# Substitutions in a nanobody designed against shikimate kinase

The target was shikimate kinase from Bombilactobacillus, an enzyme that phosphorylates shikimate on the route to aromatic amino acids. The site lay mostly toward its C-terminus, where a helix, neighbouring strands and loops present a mixture of aliphatic and polar side chains.

Target sequence: MMDIVLTGFMGSGKTTIGPLLAQELRLPFFDLDVQIVQLTGCSIVELFEDGENYFRQKEQEVLQKVIKQPGVLALGGGTPTRPSNRELLRHSGAQIILLEAQIQTIWQRLQQTQVQRPLVQTKDQLVALKKQRQKNYQQVANLCVQTDNYTPQQVVKQIAEQVLILRGSENYRN

Starting nanobody: QVQLVESGGGLVQAGGSLRLSCAASGSFPEFALRGWYRQAPGKQRELVAAIDKGGRTNYADSVKGRFTLSRDNAKNTVYLQMNSLKPEDTAVYYCNVMSIDNYWGQGTQVTVSS

This is the structural model for those sequences.
């Protein structure tokens, strides 16, 4: 079963923090969007052409398979919006970590990447979408780490420390 | 800013019980890991217990079965129920909100007389 799940809004740092955390803990890394593309043969944009509900159904099918693997899994920003995904995550036994960032930080990060997002074209749309999703993140997360004004290495170290504190040295080695 | 207010310490006979509480106020990372540490005279600070938002806990071996950590998320408060207290439990107990910057309470004295 998955050891650690990273959740959070787009631009919160899941795809930066995830691989570094996996390396620190000597675990495999999985990106759910990459897994969706690999298993369906379609890009995320292509899947959204058949509607968001269609995409979320494919996302759920892929999540059900990937969550059974050991490792660190980074979710998509919208993954927890589906109730069946929230239930699956809550019953997985994984440590679910919410990466938080202030909306201004997220907007700046998204502008630097120039990645096209199906649901967000403006800052106002970003603010609205984040407000809409915040409760979904809170319903699944066990822990939260603020990423603003910290290096990726500082964030990874903090997450690793919290995970080890909760598992204990005996549980970690067994 | 984050403020942590500890209460519930004091003097107790060996075998007795105390309940510590730590109320958090201000702006801090939502669902941060909460815990208790203690520092006895001449010793390094050590973890006593930690709890996440969902109630997953871990305890130091020296307190397992005697101490219970719980949280009330609506009140932003964590509680440490300390039973079967021993003189070796005598220390200043600090509550913690774990983040990169870490937030600590002022400490509350627990003294267990033999």
């Amino acid at each position: 079963m998955m050891d650690i799940v990273l959740t959070g809004f787009m631009g919160s740092g899941k795809t930066t923090i995830g691989p570094l955390l996996a390396q620190e803990l000597r675990l495999p890394f999985f990106d759910l969007d990459v897994q969706i593309v690999q298993l369906t043969g379609c890009s995320i944009v292509e899947l959204f052409e058949d509607g968001e509900n269609y995409f979320r159904q494919k996302e759920q099918e892929v999540l059900q398979k990937v969550i059974k693997q050991p490792g660190v899994l980074a979710l998509g920003g919208g993954t927890p919006t589906r109730p069946s995904n929230r239930e699956l995550l809550r019953h997985s036994g994984a440590q679910i970590i919410l990466l938080e960032a202030q909306i201004q930080t997220i907007w700046q990060r998204l502008q630097q990447t120039q990645v096209q997002r199906p649901l967000v074209q403006t800052k106002d749309q970003l603010v609205a979408l984040k407000k809409q999703r915040q409760k979904n993140y809170q319903q699944v997360a066990n822990l939260c780490v603020q990423t603003d004004n910290y290096t990726p290495q500082q964030v990874v170290k903090q997450i690793a420390e919290q995970v080890l504190i909760l598992r204990g040295s005996e549980n970690y080695r067994n | 800013q984050v403020q942590l207010v500890e209460s519930g310490g004091g003097l107790v006979q060996a075998g007795g019980s105390l309940r510590l509480s730590c109320a958090a106020s201000g702006s801090f990372p939502e669902f941060a890991l909460r815990g208790w540490y203690r520092q006895a005279p001449g010793k390094q600070r050590e973890l006593v217990a930690a709890i996440d938002k969902g109630g997953r806990t871990n305890y130091a071996d020296s307190v397992k079965g005697r101490f219970t950590l719980s949280r009330d998320n609506a009140k932003n408060t964590v509680y440490l129920q300390m039973n079967s207290l021993k003189p070796e439990d005598t220390a200043v107990y600090y509550c913690n909100v774990m983040s990169i910057d870490n937030y600590w309470g002022q400490g509350t004295q627990v003294t267990v007389s033999s």

Residues are numbered sequentially along each chain, without an antibody numbering scheme. All structures and outcomes were computed, and none was confirmed by experiment.

At the start, the binder's CDR1 lay against target Leu143 and Cys144, CDR2 reached Gln95, Asn142 and Leu166, and CDR3 met Tyr150 and the helix carrying Gln158 and Gln162. Each round altered the best design so far and was compared with it.

## Round 1: I51S

I51S in CDR2 was predicted to be neutral and was not kept. Both isoleucine and serine only grazed target Leu166. Elsewhere, binder Leu47 gained contact with target Ile165, while binder Phe31 lost its backbone hydrogen bond to target Cys144.

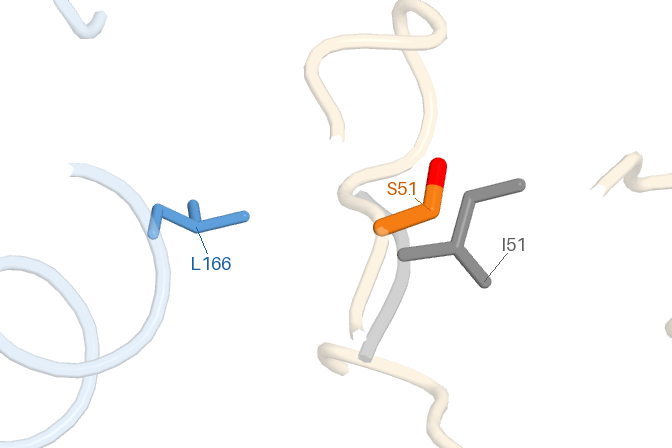
I51S beside target Leu166, with the old side chain gray, the new one orange and target residues blue. Dashes in these pictures mark polar contacts in a single prediction; the text goes by what most predictions agree on, which may be fewer bonds.

## Round 2: P29F and A32S

Together, P29F and A32S were predicted to be beneficial, and both were carried forward. Neither proline nor phenylalanine at CDR1 position 29 held steady contact, and position 32 merely shifted from brushing target Cys144 to brushing Leu143. Binder Leu47 met target Ile165, as it had in the neutral first round, so the contacts left the gain unexplained.

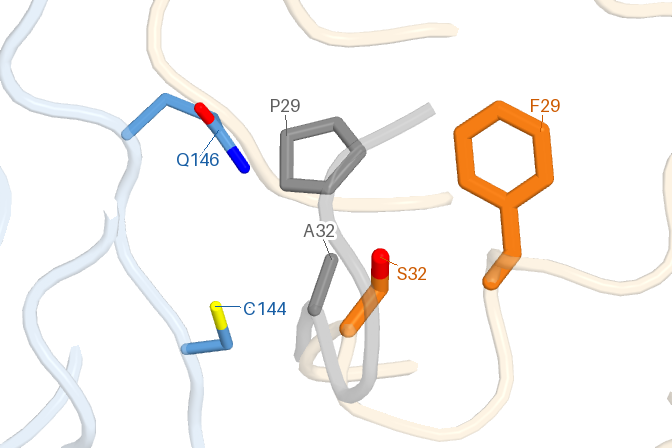
P29F and A32S with target Cys144 and Gln146.

## Round 3: M98H

The CDR3 substitution M98H was predicted to be advantageous and was adopted. Histidine rested against target Gln162 and Ile165, just as methionine had. A more polar side chain may have suited this glutamine-rich helix, although no new hydrogen bond appeared.

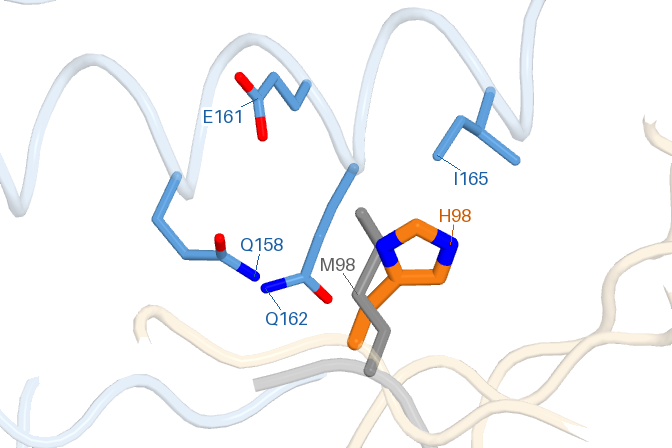
M98H with target Gln158, Glu161, Gln162 and Ile165.

## Round 4: H98N and S99G

H98N with S99G was predicted to be beneficial, giving a new best design so far. In place of histidine's packing, Asn98 hydrogen-bonded to target Gln158 and Gln162, also engaging the latter through its backbone. Gly99, like serine, made only slight contact, while binder Ile100 gained a backbone hydrogen bond to target Gln158. Amides both donate and accept hydrogen bonds, making asparagine a natural partner for glutamine, but the gain belonged to the pair.

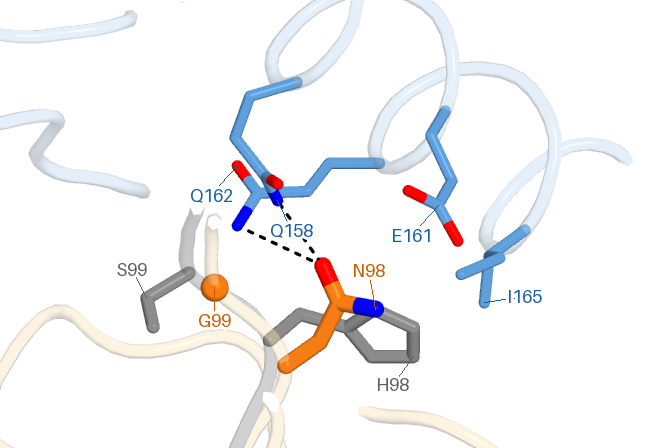
H98N and S99G with target Gln158, Glu161, Gln162 and Ile165.

## Round 5: T57Y

T57Y was predicted to be deleterious, so Thr57 stayed. Threonine had skimmed target Leu166, and tyrosine also brushed the target's tail from Asn171 to Asn174. The ring found no firm packing and may have crowded that tail.

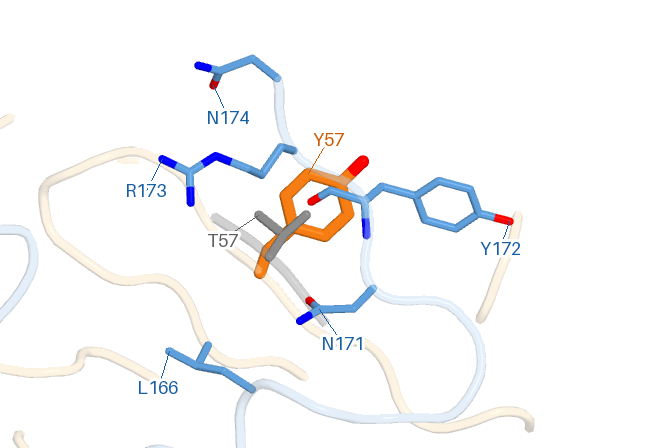
T57Y with target Leu166 and Asn171 through Asn174.

## Round 6: F31L and L33V

Combining F31L and L33V was predicted to be severely damaging, and both were discarded. Leu31 kept phenylalanine's contacts with target Ala141, Leu143 and Cys144 but lost Gln138. Val33 still met target Leu143, Gln162 and Leu166 but fell short of Ile165, and binder Asp52 lost target Leu143. The smaller side chains probably underfilled this largely hydrophobic surface, though their separate effects were unknown.

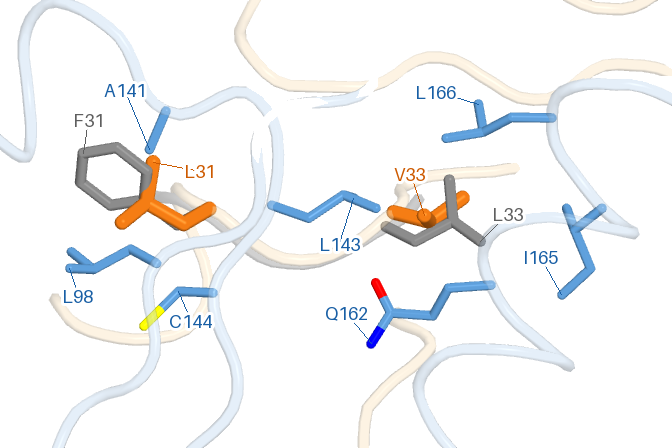
F31L and L33V with target residues including Leu143, Cys144, Ile165 and Leu166.

## Round 7: K53L

K53L was predicted to be advantageous and joined the best design so far. Like lysine, leucine lay against target Asn142 and shared a backbone hydrogen bond with it. The visible change came in CDR1: binder Phe29 settled against target Leu98, Gln138 and Cys144, while binder Phe31 withdrew from target Gln138, Ala141 and Leu143. The benefit may therefore have been indirect, arising from a repacked neighbouring loop.

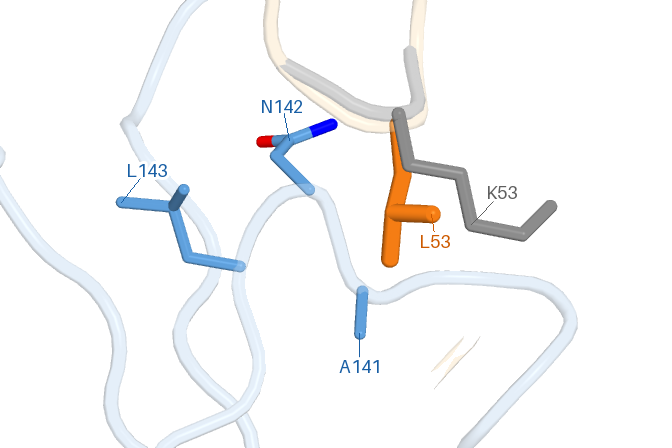
K53L with target Ala141, Asn142 and Leu143.

## Round 8: D101E

D101E was predicted to be tolerated, without advantage, and Asp101 remained. Aspartate had hydrogen-bonded to target Tyr150, whereas the longer glutamate only grazed it. That bond apparently contributed little.

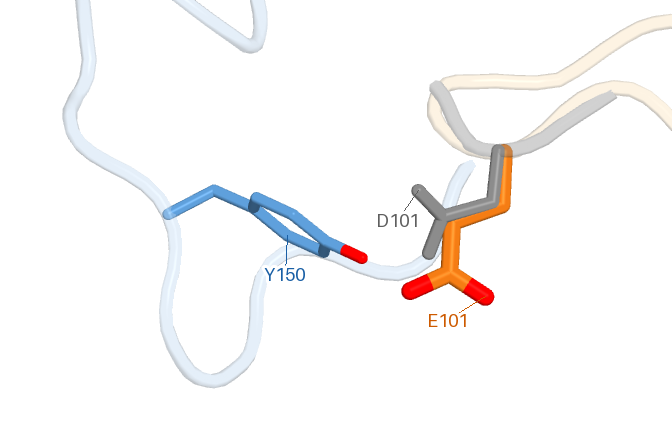
D101E beside target Tyr150.

## Round 9: N102R

N102R was predicted to be damaging and was dropped. Neither side chain contacted the target steadily, yet binder Asn98 lost side-chain hydrogen bonds to target Gln158 and Gln162. Binder Gly99 gained a backbone bond to target Gln158, seemingly too little to compensate. Arginine may have disturbed the shape of CDR3.

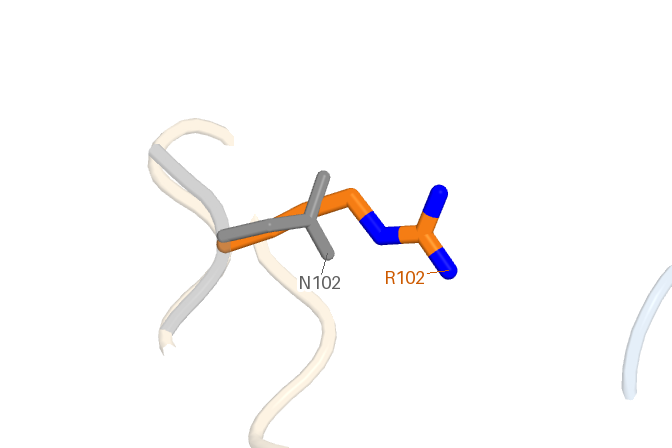
N102R, with no target residue close enough to be drawn.

## Round 10: I51L and L53F

The pair I51L and L53F was predicted to be strongly deleterious and was set aside. Binder Ile51 had skimmed target Leu166 and binder Leu53 had engaged target Asn142, but the variant could not be placed reliably. A bulky ring or altered branching might have distorted CDR2, and neither substitution could be singled out.

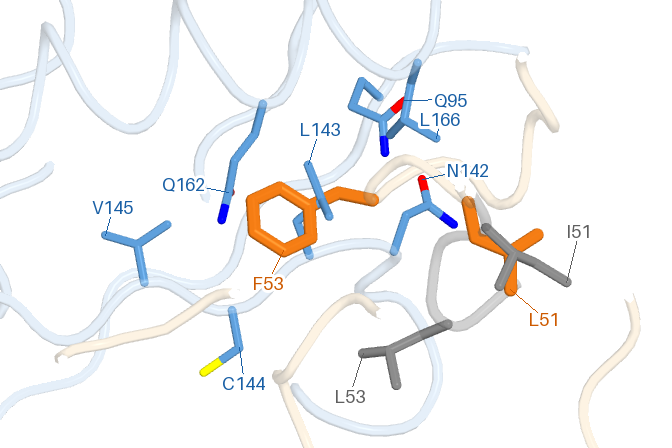
I51L and L53F, laid onto the earlier design's pose, with target residues including Gln95, Asn142, Leu143 and Leu166.

## Round 11: F31T

F31T was predicted to be neutral and was not adopted. Binder Phe31 had by now left the interface, and threonine made no lasting contact either. Its ring appeared dispensable once binder Phe29 occupied that part of the site.

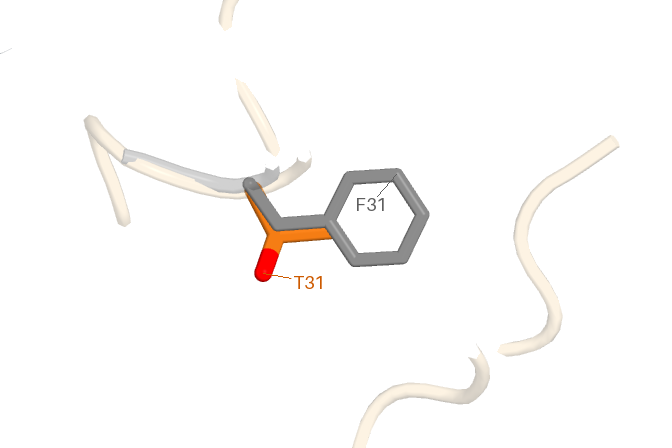
F31T, with no target residue near enough to be shown.

## Round 12: R34M and D101E

R34M and D101E together were predicted to be tolerated, leaving the best design so far unchanged. Position 34 had no steady target contact as arginine or methionine. Glu101 again traded the hydrogen bond to target Tyr150 for a glancing touch. Since D101E alone had been neutral, R34M apparently added little.

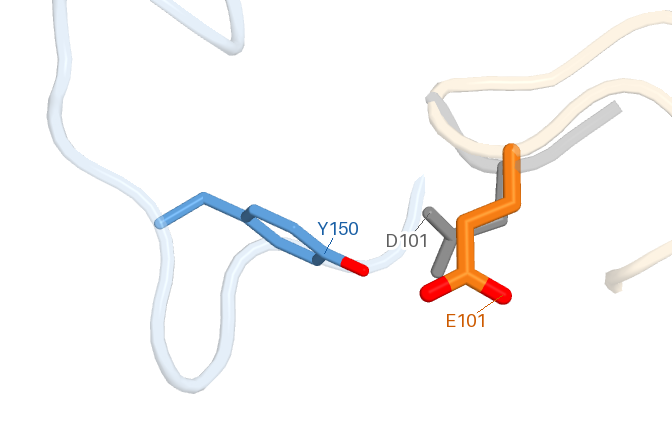
D101E with target Tyr150.

## Round 13: S32M

S32M was predicted to be highly damaging, and serine was retained. By this stage, binder Ser32 sat against target Leu143 and Cys144 and hydrogen-bonded to the Cys144 backbone. Methionine lost these contacts, and binder Phe29 lost target Leu98 and Gln138. A long side chain without a hydroxyl probably could not fit so close to the strand.

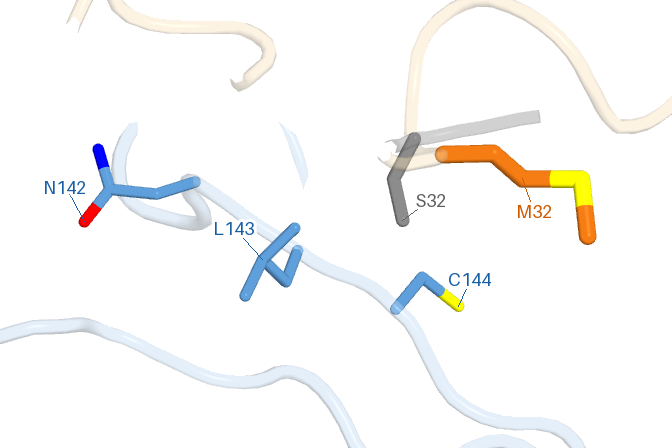
S32M with target Asn142, Leu143 and Cys144.

## Round 14: R34M and G99S

Pairing R34M with G99S was predicted to be neutral, and neither was kept. Position 34 again made no steady contact. Serine, like glycine, brushed target Gln158 and Gln162, although binder Asn98 lost a hydrogen bond to target Gln162. Glycine thus seemed inessential, hinting that Asn98 had mattered more in round 4.

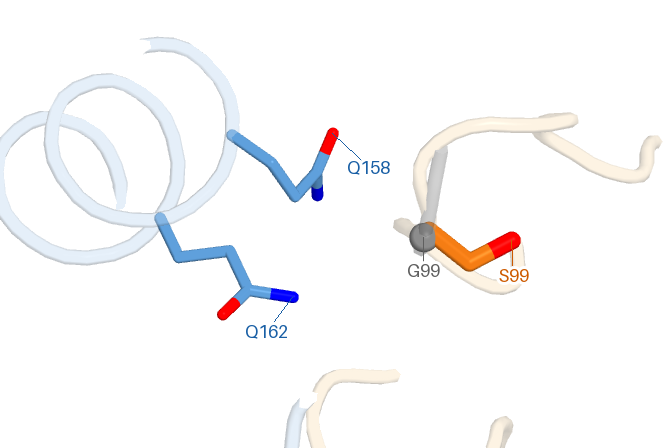
G99S with target Gln158 and Gln162.

## Round 15: L33W

L33W was predicted to be severely deleterious and was rejected. Binder Leu33 had nestled among target Leu143, Gln162, Ile165 and Leu166, whereas the tryptophan variant had no dependable pose. Together with round 6, this suggested a space fitted to leucine, with tryptophan too large and valine possibly too short.

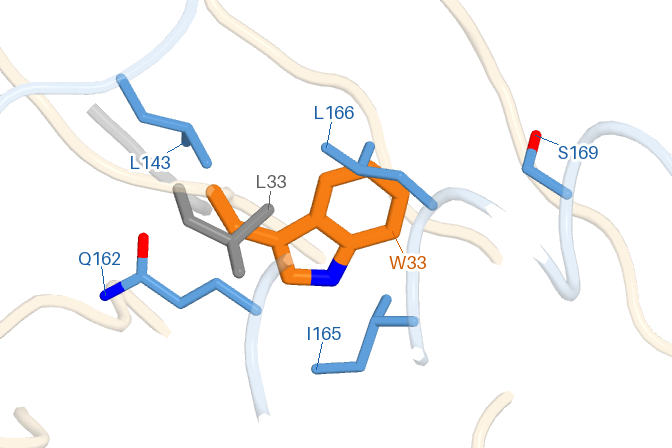
L33W with target Leu143, Gln162, Ile165, Leu166 and Ser169.

## Round 16: R56S

R56S was predicted to be very damaging, so arginine stayed. Binder Arg56 had hydrogen-bonded to target Gln95 and the Gly93 backbone, despite the like charge of target Arg167 nearby. With serine, the complex could not be modelled confidently. Arginine's reach and hydrogen-bond donors presumably outweighed any repulsion.

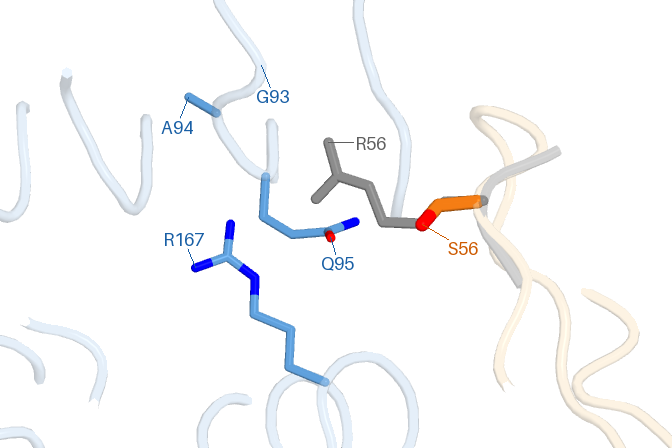
R56S, laid onto the earlier design's pose, with target Gly93, Ala94, Gln95 and Arg167.

## The final design and what the target favors

The overall best design came from round 7 and carried P29F, A32S, K53L, M98N and S99G. Its interface was modelled confidently, and its predicted binding was far better than the starting nanobody's.

Final sequence: QVQLVESGGGLVQAGGSLRLSCAASGSFFEFSLRGWYRQAPGKQRELVAAIDLGGRTNYADSVKGRFTLSRDNAKNTVYLQMNSLKPEDTAVYYCNVNGIDNYWGQGTQVTVSS

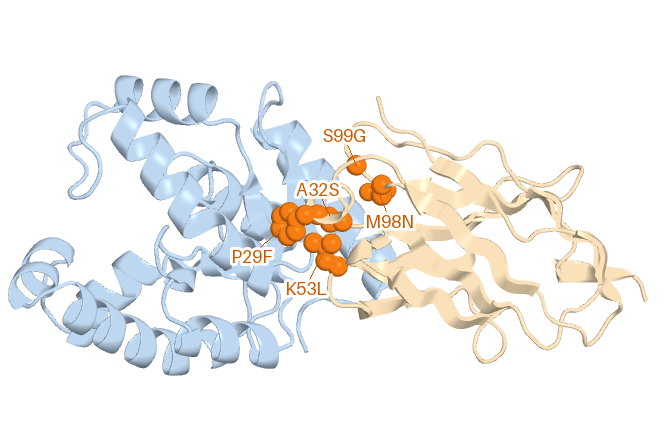
The final complex, with the target pale blue, the binder pale orange and side chains that differ from the start as orange spheres.

In CDR1, the predictions favored leucine at binder position 33 against target Leu143, Ile165 and Leu166, and a small hydroxyl side chain at 32 for the target's Cys144 backbone. An aromatic ring at 29 covered target Leu98 and Gln138.

In CDR2, they favored leucine over lysine at 53 and a long hydrogen-bond donor, arginine, at 56. Binder Asp52 and Asn58, never varied, added hydrogen bonds to target Gln95 and the Ile165 backbone. In CDR3, they favored a polar residue at 98, with asparagine pairing with target Gln158 and Gln162, while binder Ile100 lay against target Tyr150.

Binder positions 31, 34, 99 and 101 appeared forgiving in the final design. The predictions argued against bulk at 32, 33 and 57, serine at 56, arginine at 102, and the combinations F31L with L33V and I51L with L53F.